# Substitutions in a nanobody modelled against a DUF2283 domain-containing protein

The target is a DUF2283 domain-containing protein from Methanosarcinaceae.

Target sequence: MVQKVISRKGDTSDYDMENDSFFAYSSKMKYKSSIDINGIILDVAEDNSIMGVEILDVSNRLGVSKFDMKNYKSLEMTVDISENVIEVEITFGILKRNRPIPHVVAATALNSMHLPEGSGSLAVVA

Starting nanobody, numbered sequentially and not by an antibody scheme: QLQLVESGGGLVQPGGSLRLSCEASGFISRRINIYWYRQAPGKQRELVAFILALGNTEYADSVKGRFTISRDNAKNTVYLQMNSLRPEDTAIYYCAKYGSLGGQQIVYWGKGTPVTVSS

Predicted structure:
């Protein structure tokens, strides 16, 4: 089994305070499909790399207020795909007084659609 | 099996240096996000530093400029270089990885490596 790591810089992000949803993506990639992992929606490009993410109910998932989410400064997502499992970890940089605190969302789902094994990353700076 | 193993702790004089290692095994990715925490007796575990898969690092204000986190891609190992150590850095140091089990977010912890800074 060959593990391939594909790292990508996203060029678009936004927090929708009204709907409490967050998205980030690379607009230079060609969209192929999406995977819903329990409210974390991954956008897959035609080359099978991860090109985007949407996170529903994001403030509650992170355990922060919606106002804290408006202070979002960065996101880094990693996705690991094995034969049976897809694992996602997303770390938000949120500006807080005095100390950086990691704000992490992690989720796991079955690889029921048989996506190719590998790893990918997406990073965005707001 | 999913494991994080810390090493490199010990007894050191104020002003001294130690390098801690966190070796990860059983994870799918060759580069994972690693968070260093420490816990002094009678205190809550606190974040010290972290390194993300793409290489971004962050440090607690109390260690910034003295501690440096880095990764050896070939060994699945993350290092915490601790310089200019102070008595208040005395703690058990843990590395951590976030994950999910049964729909719940969890944290994989190592067993910890003790660091004592005293004369």
């Amino acid at each position: 089994m060959v593990q391939k790591v594909i790292s990508r810089k996203g060029d678009t992000s936004d927090y929708d305070m009204e709907n409490d949803s967050f998205f980030a993506y690379s607009s230079k990639m060609k969209y192929k499909s999406s995977i819903d992992i329990n409210g974390i929606i991954l956008d897959v490009a035609e080359d099978n790399s991860i090109m985007g993410v949407e996170i529903l109910d994001v403030s509650n998932r992170l355990g922060v207020s919606k106002f804290d989410m408006k202070n979002y400064k960065s996101l880094e997502m990693t996705v690991d795909i094995s034969e049976n499992v897809i694992e996602v970890e997303i770390t938000f940089g949120i500006l807080k007084r005095n100390r950086p605190i990691p704000h992490v969302v992690a989720a796991t789902a079955l690889n029921s659609m048989h996506l190719p094994e590998g790893s990918g990353s997406l990073a965005v700076v707001a | 099996q999913l494991q994080l193993v810390e090493s490199g702790g010990g007894l050191v004089q104020p002003g001294g240096s130690l390098r801690l290692s966190c070796e990860a095994s059983g994870f799918i990715s060759r580069r994972i996000n690693i968070y260093w925490y420490r816990q002094a007796p009678g205190k809550q575990r606190e974040l010290v530093a972290f390194i993300l898969a793409l290489g971004n690092t962050e440090y607690a204000d109390s260690v910034k400029g003295r501690f440096t986190i880095s990764r050896d891609n070939a060994k699945n190992t993350v290092y915490l270089q601790m310089n200019s150590l102070r008595p208040e850095d005395t703690a058990i140091y843990y590395c951590a990885k976030y994950g999910s089990l049964g729909g719940q977010q969890i944290v994989y912890w190592g067993k910890g490596t003790p660091v004592t800074v005293s004369s």

Nothing here has been measured experimentally: the structures and all effects on binding are computed predictions.

## Step 1: p.Ser29Leu + p.Tyr98Val

The pair p.Ser29Leu + p.Tyr98Val is disfavored by the calculation relative to the starting design. Originally, Ser29 in CDR1 only grazes target Asp80 and Ser119, while Tyr98 in CDR3 rests against target Val104. The variant cannot be placed reliably on the target. Valine may be too short to preserve the tyrosine's nonpolar contact, although either substitution could be responsible.

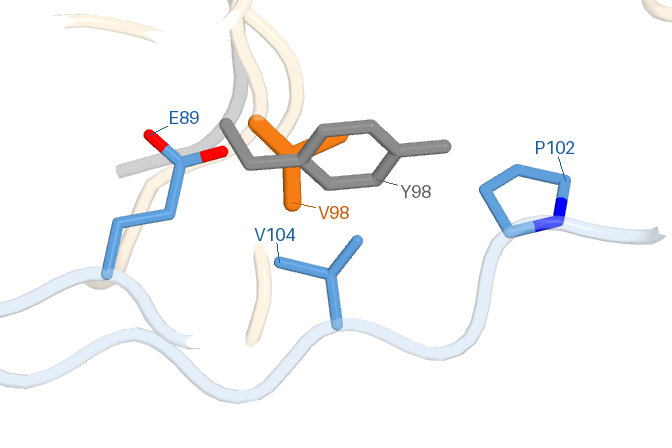
The p.Tyr98Val variant overlaid on the earlier pose, with the old side chain gray, the new one orange, and target Glu89, Pro102 and Val104 blue. The close-ups each come from a single predicted structure, whose polar contacts are dashed; the text follows the consensus of the predictions, so the two can differ.

## Step 2: p.Tyr35Trp

With p.Tyr35Trp, the modelled interface deteriorates. Tyr35 in CDR1 hydrogen-bonds to target Glu89 and Thr91 and lies against target Pro102 and Val104. Tryptophan offers a larger ring but no hydroxyl, and no dependable binding mode emerges. Losing the polar bonds may be costly in this sequence background.

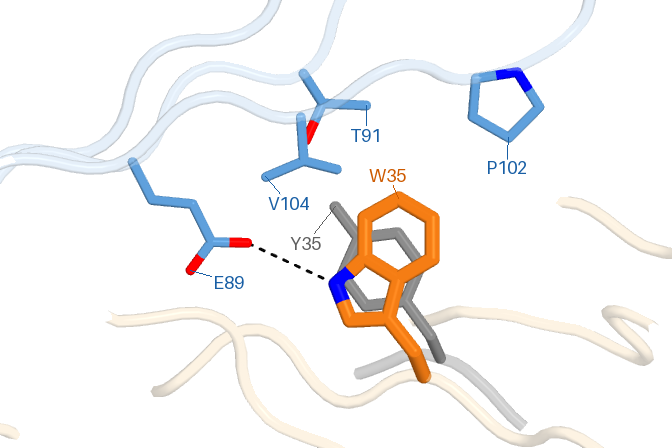
The p.Tyr35Trp substitution beside target Glu89, Thr91, Pro102 and Val104.

## Step 3: p.Leu52Lys + p.Gln105Met

Introducing p.Leu52Lys + p.Gln105Met is expected to reduce affinity. Leu52 in CDR2 sits against target Glu76 and Thr91, and Gln105 in CDR3 hydrogen-bonds to the backbone of target Val104 and Ala106. Lysine could in principle pair with the glutamate, but the variant's placement is too uncertain to support that. Methionine, for its part, lacks the amide that suits a backbone partner.

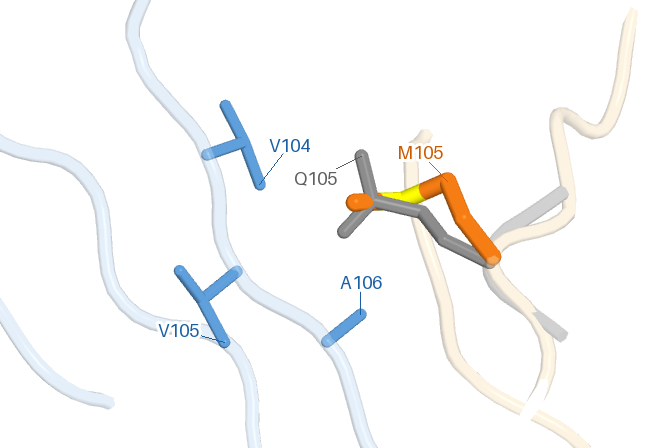
The p.Gln105Met variant overlaid on the earlier pose, with target Val104, Val105 and Ala106.

## Step 4: p.Leu52Ile + p.Glu58Val

The variant p.Leu52Ile + p.Glu58Val is inferior by the score. Both positions lie in CDR2, where Leu52 meets target Glu76 and Thr91 and Glu58 just reaches target Pro100. No convincing complex is obtained afterward. Isoleucine branches nearer the backbone and may fit less well than leucine, but this cannot be separated from the loss of the glutamate.

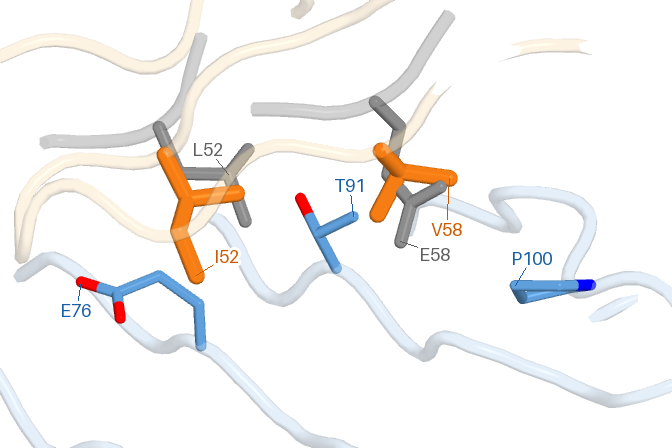
The pair p.Leu52Ile + p.Glu58Val with target Glu76, Thr91 and Pro100.

## Step 5: p.Gln105Leu

The calculation disfavors p.Gln105Leu. A leucine side chain cannot reproduce the hydrogen bonds from binder Gln105 to the backbone of target Val104 and Ala106, and the nanobody's position becomes uncertain. Those bonds plausibly help to hold CDR3 in the starting design.

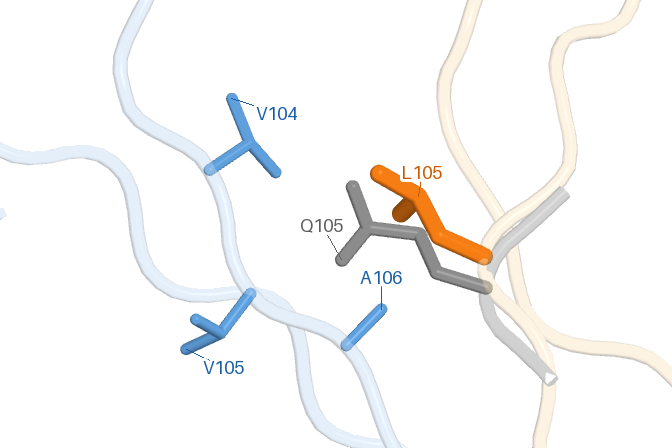
The p.Gln105Leu substitution alongside target Val104, Val105 and Ala106.

## Step 6: p.Arg30Ser

Affinity is expected to fall with p.Arg30Ser, so the starting design remains the running best. Arg30 in CDR1 has no persistent partner on the target, yet the serine variant lacks a well-defined binding mode. Direct contacts do not explain the result.

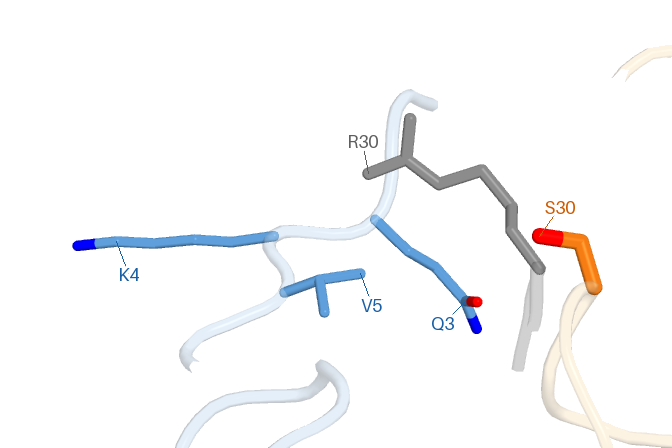
The p.Arg30Ser substitution with target Gln3, Lys4 and Val5.

## Step 7: p.Tyr35Trp + p.Gln105Leu

With p.Tyr35Trp + p.Gln105Leu, the modelled interface improves, and the pair becomes part of the running best. Binder Trp35 gives up the tyrosine's hydrogen bonds and lies against target Thr91, Pro102 and Val104, a largely nonpolar patch suited to an indole. Binder Leu105 trades the glutamine's hydrogen bonds for light contact with target Val104, Val105 and Ala106. Elsewhere, framework Asp61 gains a salt bridge with target Arg99.

Each substitution is disfavored alone (steps 2 and 5), so the gain belongs to the combination. Together they may allow a slightly different seating around target Val104, though the contacts do not establish why both are needed.

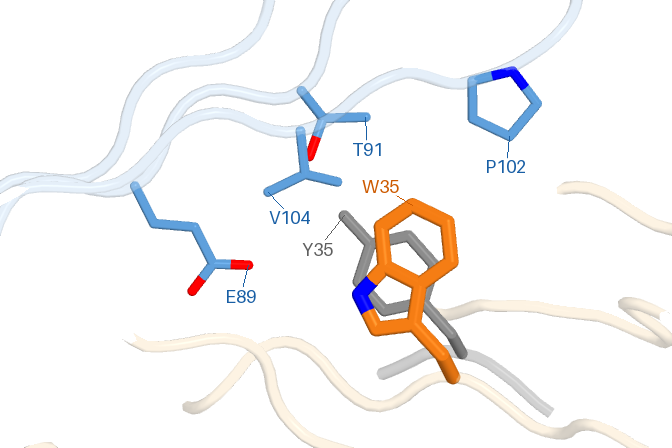
The p.Tyr35Trp substitution of this pair, with target Glu89, Thr91, Pro102 and Val104.

## Step 8: p.Asn56Ser

The p.Asn56Ser variant is superior by the score and is carried forward. Like asparagine, serine at this CDR2 position hydrogen-bonds to target Glu76, while Ile28 in CDR1 gains contact with target Asp80. The shorter donor may meet the carboxylate more comfortably and let the nanobody settle at its other contacts.

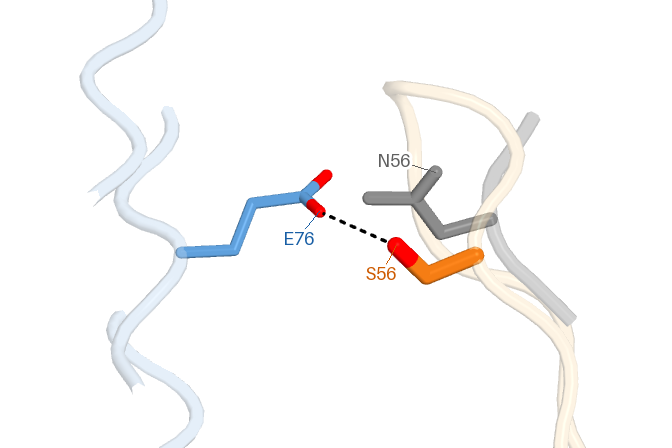
The p.Asn56Ser substitution next to target Glu76.

## Step 9: p.Arg30Lys + p.Leu101Ile

Together, p.Arg30Lys + p.Leu101Ile are expected to enhance affinity, and both enter the running best. Binder Arg30 by now brushes target Gln3, whereas Lys30 makes no lasting contact, nor does either residue at CDR3 position 101. The neighboring binder Ser100, however, gains hydrogen bonds to target Thr108 and to the backbone of target Ala107 and Thr108.

The benefit therefore appears indirect and cannot be assigned to one substitution. Unlike the serine of step 6, lysine preserves the positive charge, which may matter.

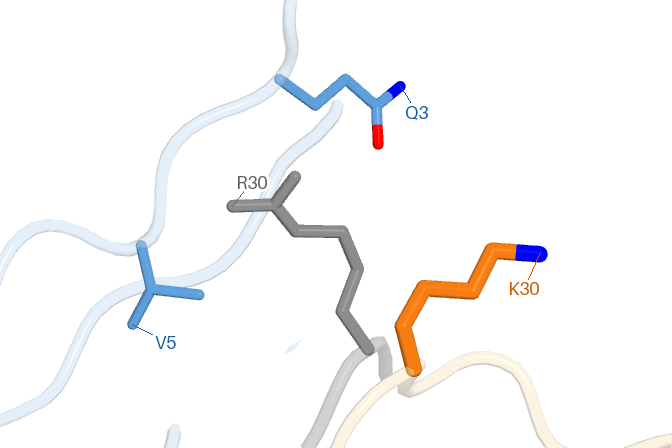
The p.Arg30Lys substitution with target Gln3 and Val5.

## Step 10: p.Ser100Trp

The calculation strongly disfavors p.Ser100Trp. Ser100 in CDR3 nestles against target Ala106 and Ala107 while hydrogen-bonding to target Ala107 and Thr108. With tryptophan, no credible arrangement is found. A site this close to the target backbone probably has no room for an indole.

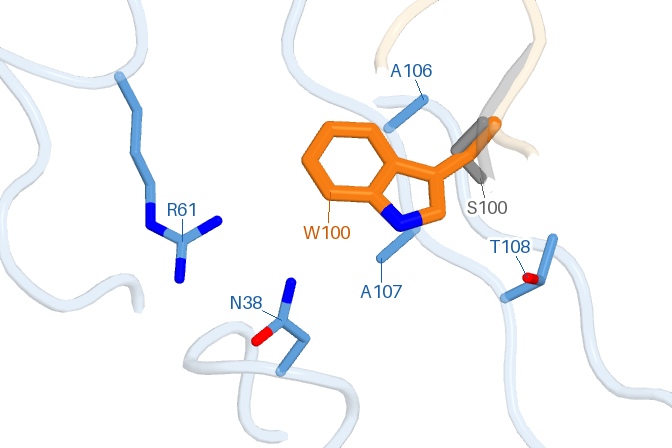
The p.Ser100Trp substitution among target Asn38, Arg61, Ala106, Ala107 and Thr108.

## Step 11: p.Gly102Asp + p.Gly103Ala

Predicted affinity is essentially unchanged by p.Gly102Asp + p.Gly103Ala, and the pair is not retained. In CDR3, Asp102 keeps the glycine's backbone-to-backbone hydrogen bond with target Thr108, which needs no particular side chain. Binder Ala103 loses the glycine's backbone bond to target Arg61 and only skims that residue and target Asn38, Ala106 and Ala107. The backbone of binder Ser100 gains a bond to target Thr108, while binder Leu105 loses its packing against target Ala106. These changes may roughly cancel.

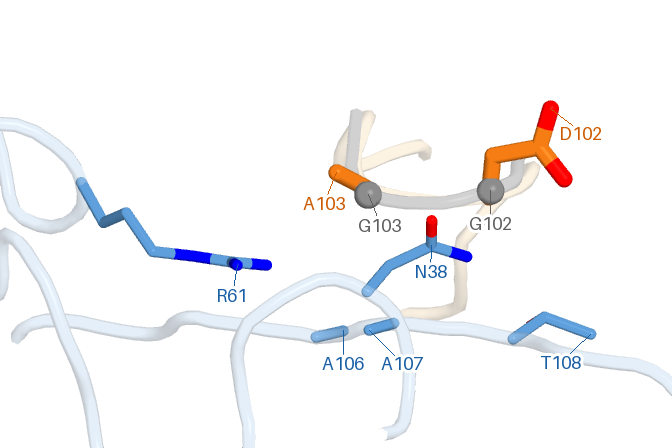
The pair p.Gly102Asp + p.Gly103Ala with target Asn38, Arg61, Ala106, Ala107 and Thr108.

## Step 12: p.Ser29Thr + p.Leu52Thr

Under p.Ser29Thr + p.Leu52Thr, the modelled interface deteriorates sharply. In the running best, binder Ser29 touches and hydrogen-bonds to target Asp80, and binder Leu52 lies against target Glu76 and Thr91. The variant has no trustworthy placement. Threonine may crowd the first site or underfill the second. Every variant that replaces Leu52 fares worse, though each carries a second substitution.

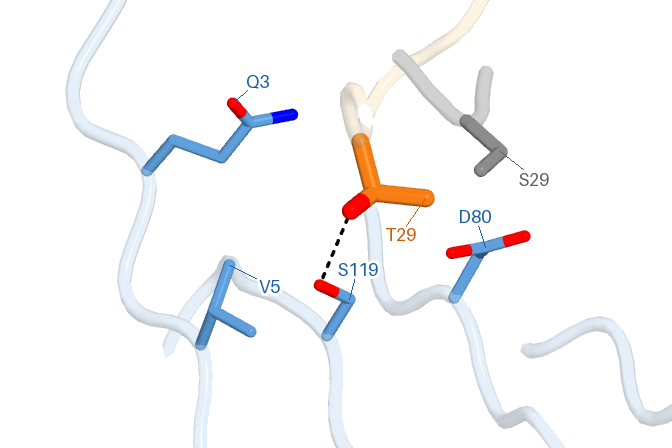
The p.Ser29Thr substitution with target Gln3, Val5, Asp80 and Ser119.

## Step 13: p.Ile28Gln

By the score, p.Ile28Gln is far inferior to the running best. Ile28 in CDR1 rests against target Ser82 and Glu87, and glutamine replaces this packing with a hydrogen bond to Ser82. Losses appear in both other loops: binder Leu52 leaves target Thr91, the backbone of binder Leu54 loses its bond to target Glu76, and binder Ser100 loses its bond to the backbone of target Ala107. Isoleucine may thus help to seat the whole nanobody, despite its polar surroundings.

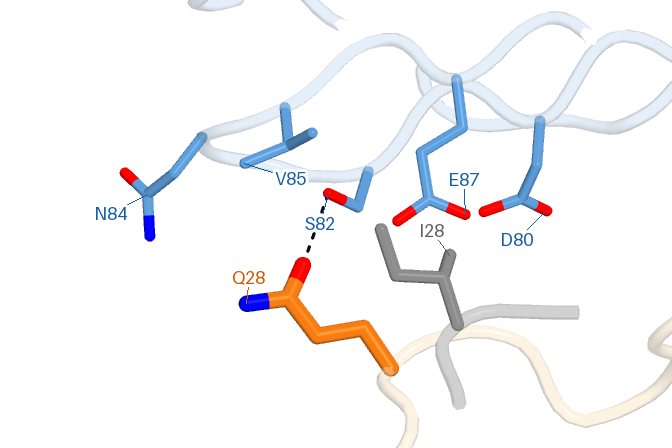
The p.Ile28Gln substitution near target Asp80, Ser82, Asn84, Val85 and Glu87.

## Step 14: p.Ser100Arg + p.Leu105Met

A large reduction in affinity is expected from p.Ser100Arg + p.Leu105Met. Beforehand, binder Ser100 bonds to target Ala107 and Thr108, and binder Leu105 lies along target Val104, Val105 and Ala106. Afterward, the complex is not reliably defined. Crowding by arginine would agree with step 10, although methionine may contribute.

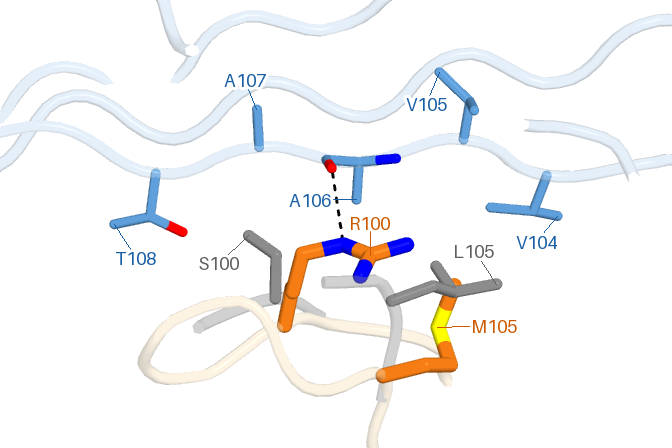
The pair p.Ser100Arg + p.Leu105Met along target Val104 to Thr108.

## Step 15: p.Ile32Pro

The p.Ile32Pro substitution is favored by the calculation and joins the running best. Neither residue at this CDR1 position keeps in contact with the target, but nearby binder Ile28 gains packing against target Val85. Proline restricts the backbone and may hold the loop in a shape that presents Ile28 better.

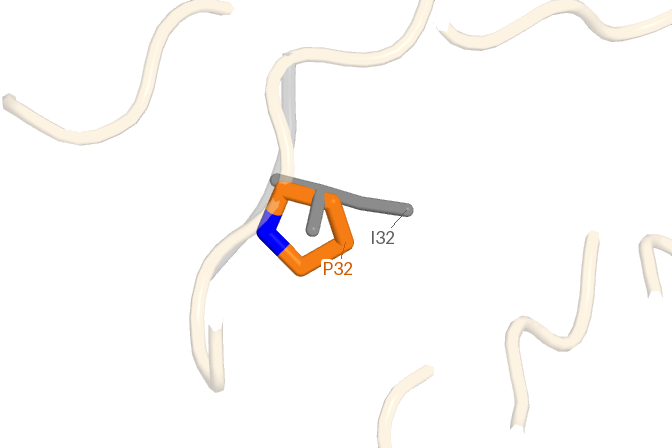
The p.Ile32Pro substitution, with no target residue near enough to be drawn.

## Step 16: p.Ser100Ala

The calculation is about neutral toward p.Ser100Ala, so serine stays. Binder Ala100 still fits against target Ala106 and Ala107 but lacks the hydroxyl's hydrogen bonds, while the backbone of binder Gly102 gains a bond to target Thr108. Read with steps 10 and 14, this suggests that small size matters more here than the hydroxyl.

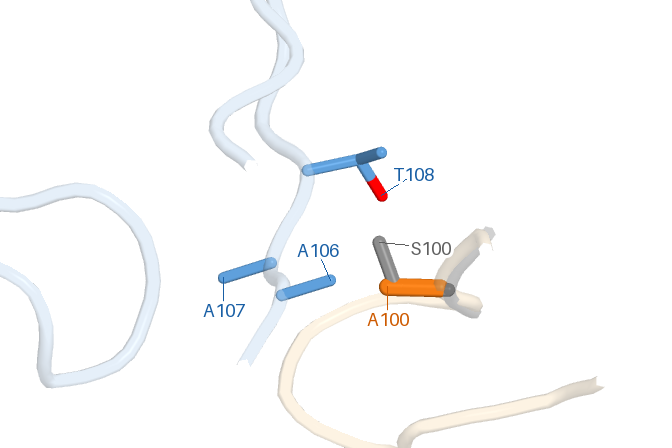
The p.Ser100Ala substitution beside target Ala106, Ala107 and Thr108.

## Step 17: p.Gly103Pro

The p.Gly103Pro variant is comparable to the running best by the score and is not adopted. Pro103 in CDR3 preserves the backbone hydrogen bond to target Arg61 and adds packing against target Asn38, but binder Ile28 loses contact with target Val85. The loop seems to tolerate a rigid residue here without net benefit.

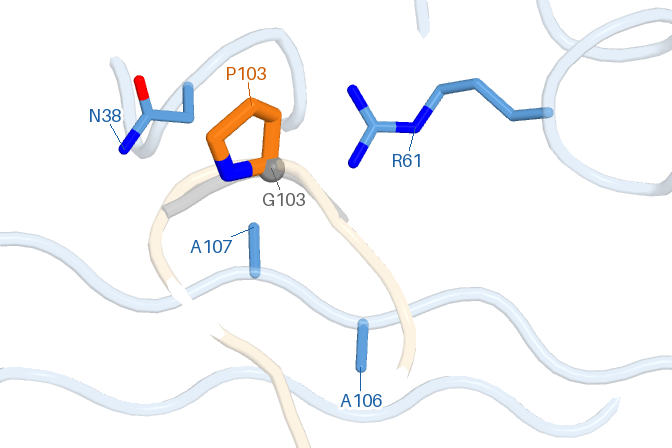
The p.Gly103Pro substitution with target Asn38, Arg61, Ala106 and Ala107.

## The resulting design

The overall best is the design from step 15, which is far superior to the start by the score and has a confidently predicted interface. It carries p.Arg30Lys + p.Ile32Pro + p.Tyr35Trp + p.Asn56Ser + p.Leu101Ile + p.Gln105Leu.

Final sequence: QLQLVESGGGLVQPGGSLRLSCEASGFISKRPNIWWYRQAPGKQRELVAFILALGSTEYADSVKGRFTISRDNAKNTVYLQMNSLRPEDTAIYYCAKYGSIGGQLIVYWGKGTPVTVSS

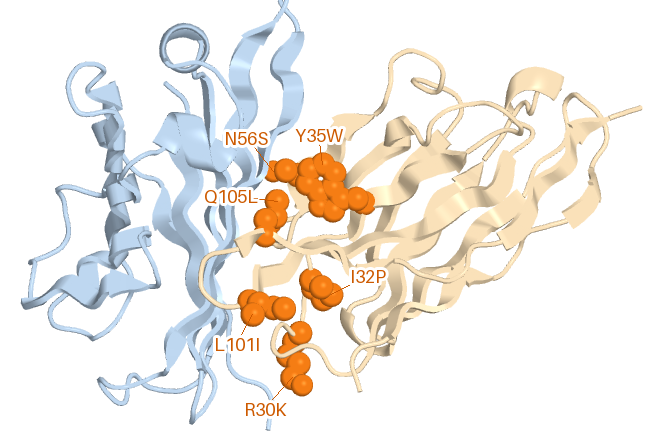
The whole final complex, with the target pale blue, the binder pale orange, and side chains that differ from the start as orange spheres.

## What the predictions favor against this target

The predictions favor nonpolar cover for the target surface around Thr91, Pro102, Val104 and Val105, supplied by binder Trp35, Phe50, Tyr98 and Leu105. Trp35 and Leu105 help only when introduced together. Aliphatic side chains also appear preferred at binder Ile28, against target Asp80, Ser82, Val85 and Glu87, and less certainly at binder Leu52, against target Glu76 and Thr91.

The target's acidic residues are met by hydrogen-bond donors and a positive charge: Asp80 by binder Ser29, Glu76 by binder Ser56 and the Leu54 backbone, and Glu89 by binder Asn33 and Lys97. Binder Asp61 pairs with target Arg99. Among these binder positions, only 56 is varied alone, with serine favored over asparagine.

Binder position 100 calls for a small residue, serine or alanine, against target Ala106 and Ala107. Binder positions 102 and 103 bond through their backbones and tolerate the substitutions tried. Away from direct contact, the predictions favor binder Pro32 and the combination of Lys30 with Ile101.

On this computed evidence, the binder changes to avoid are bulk at position 100, glutamine at 28, serine at 30, and either Trp35 or Leu105 without the other. Replacing Leu52 or Tyr98 also looks risky, although that inference rests only on paired substitutions.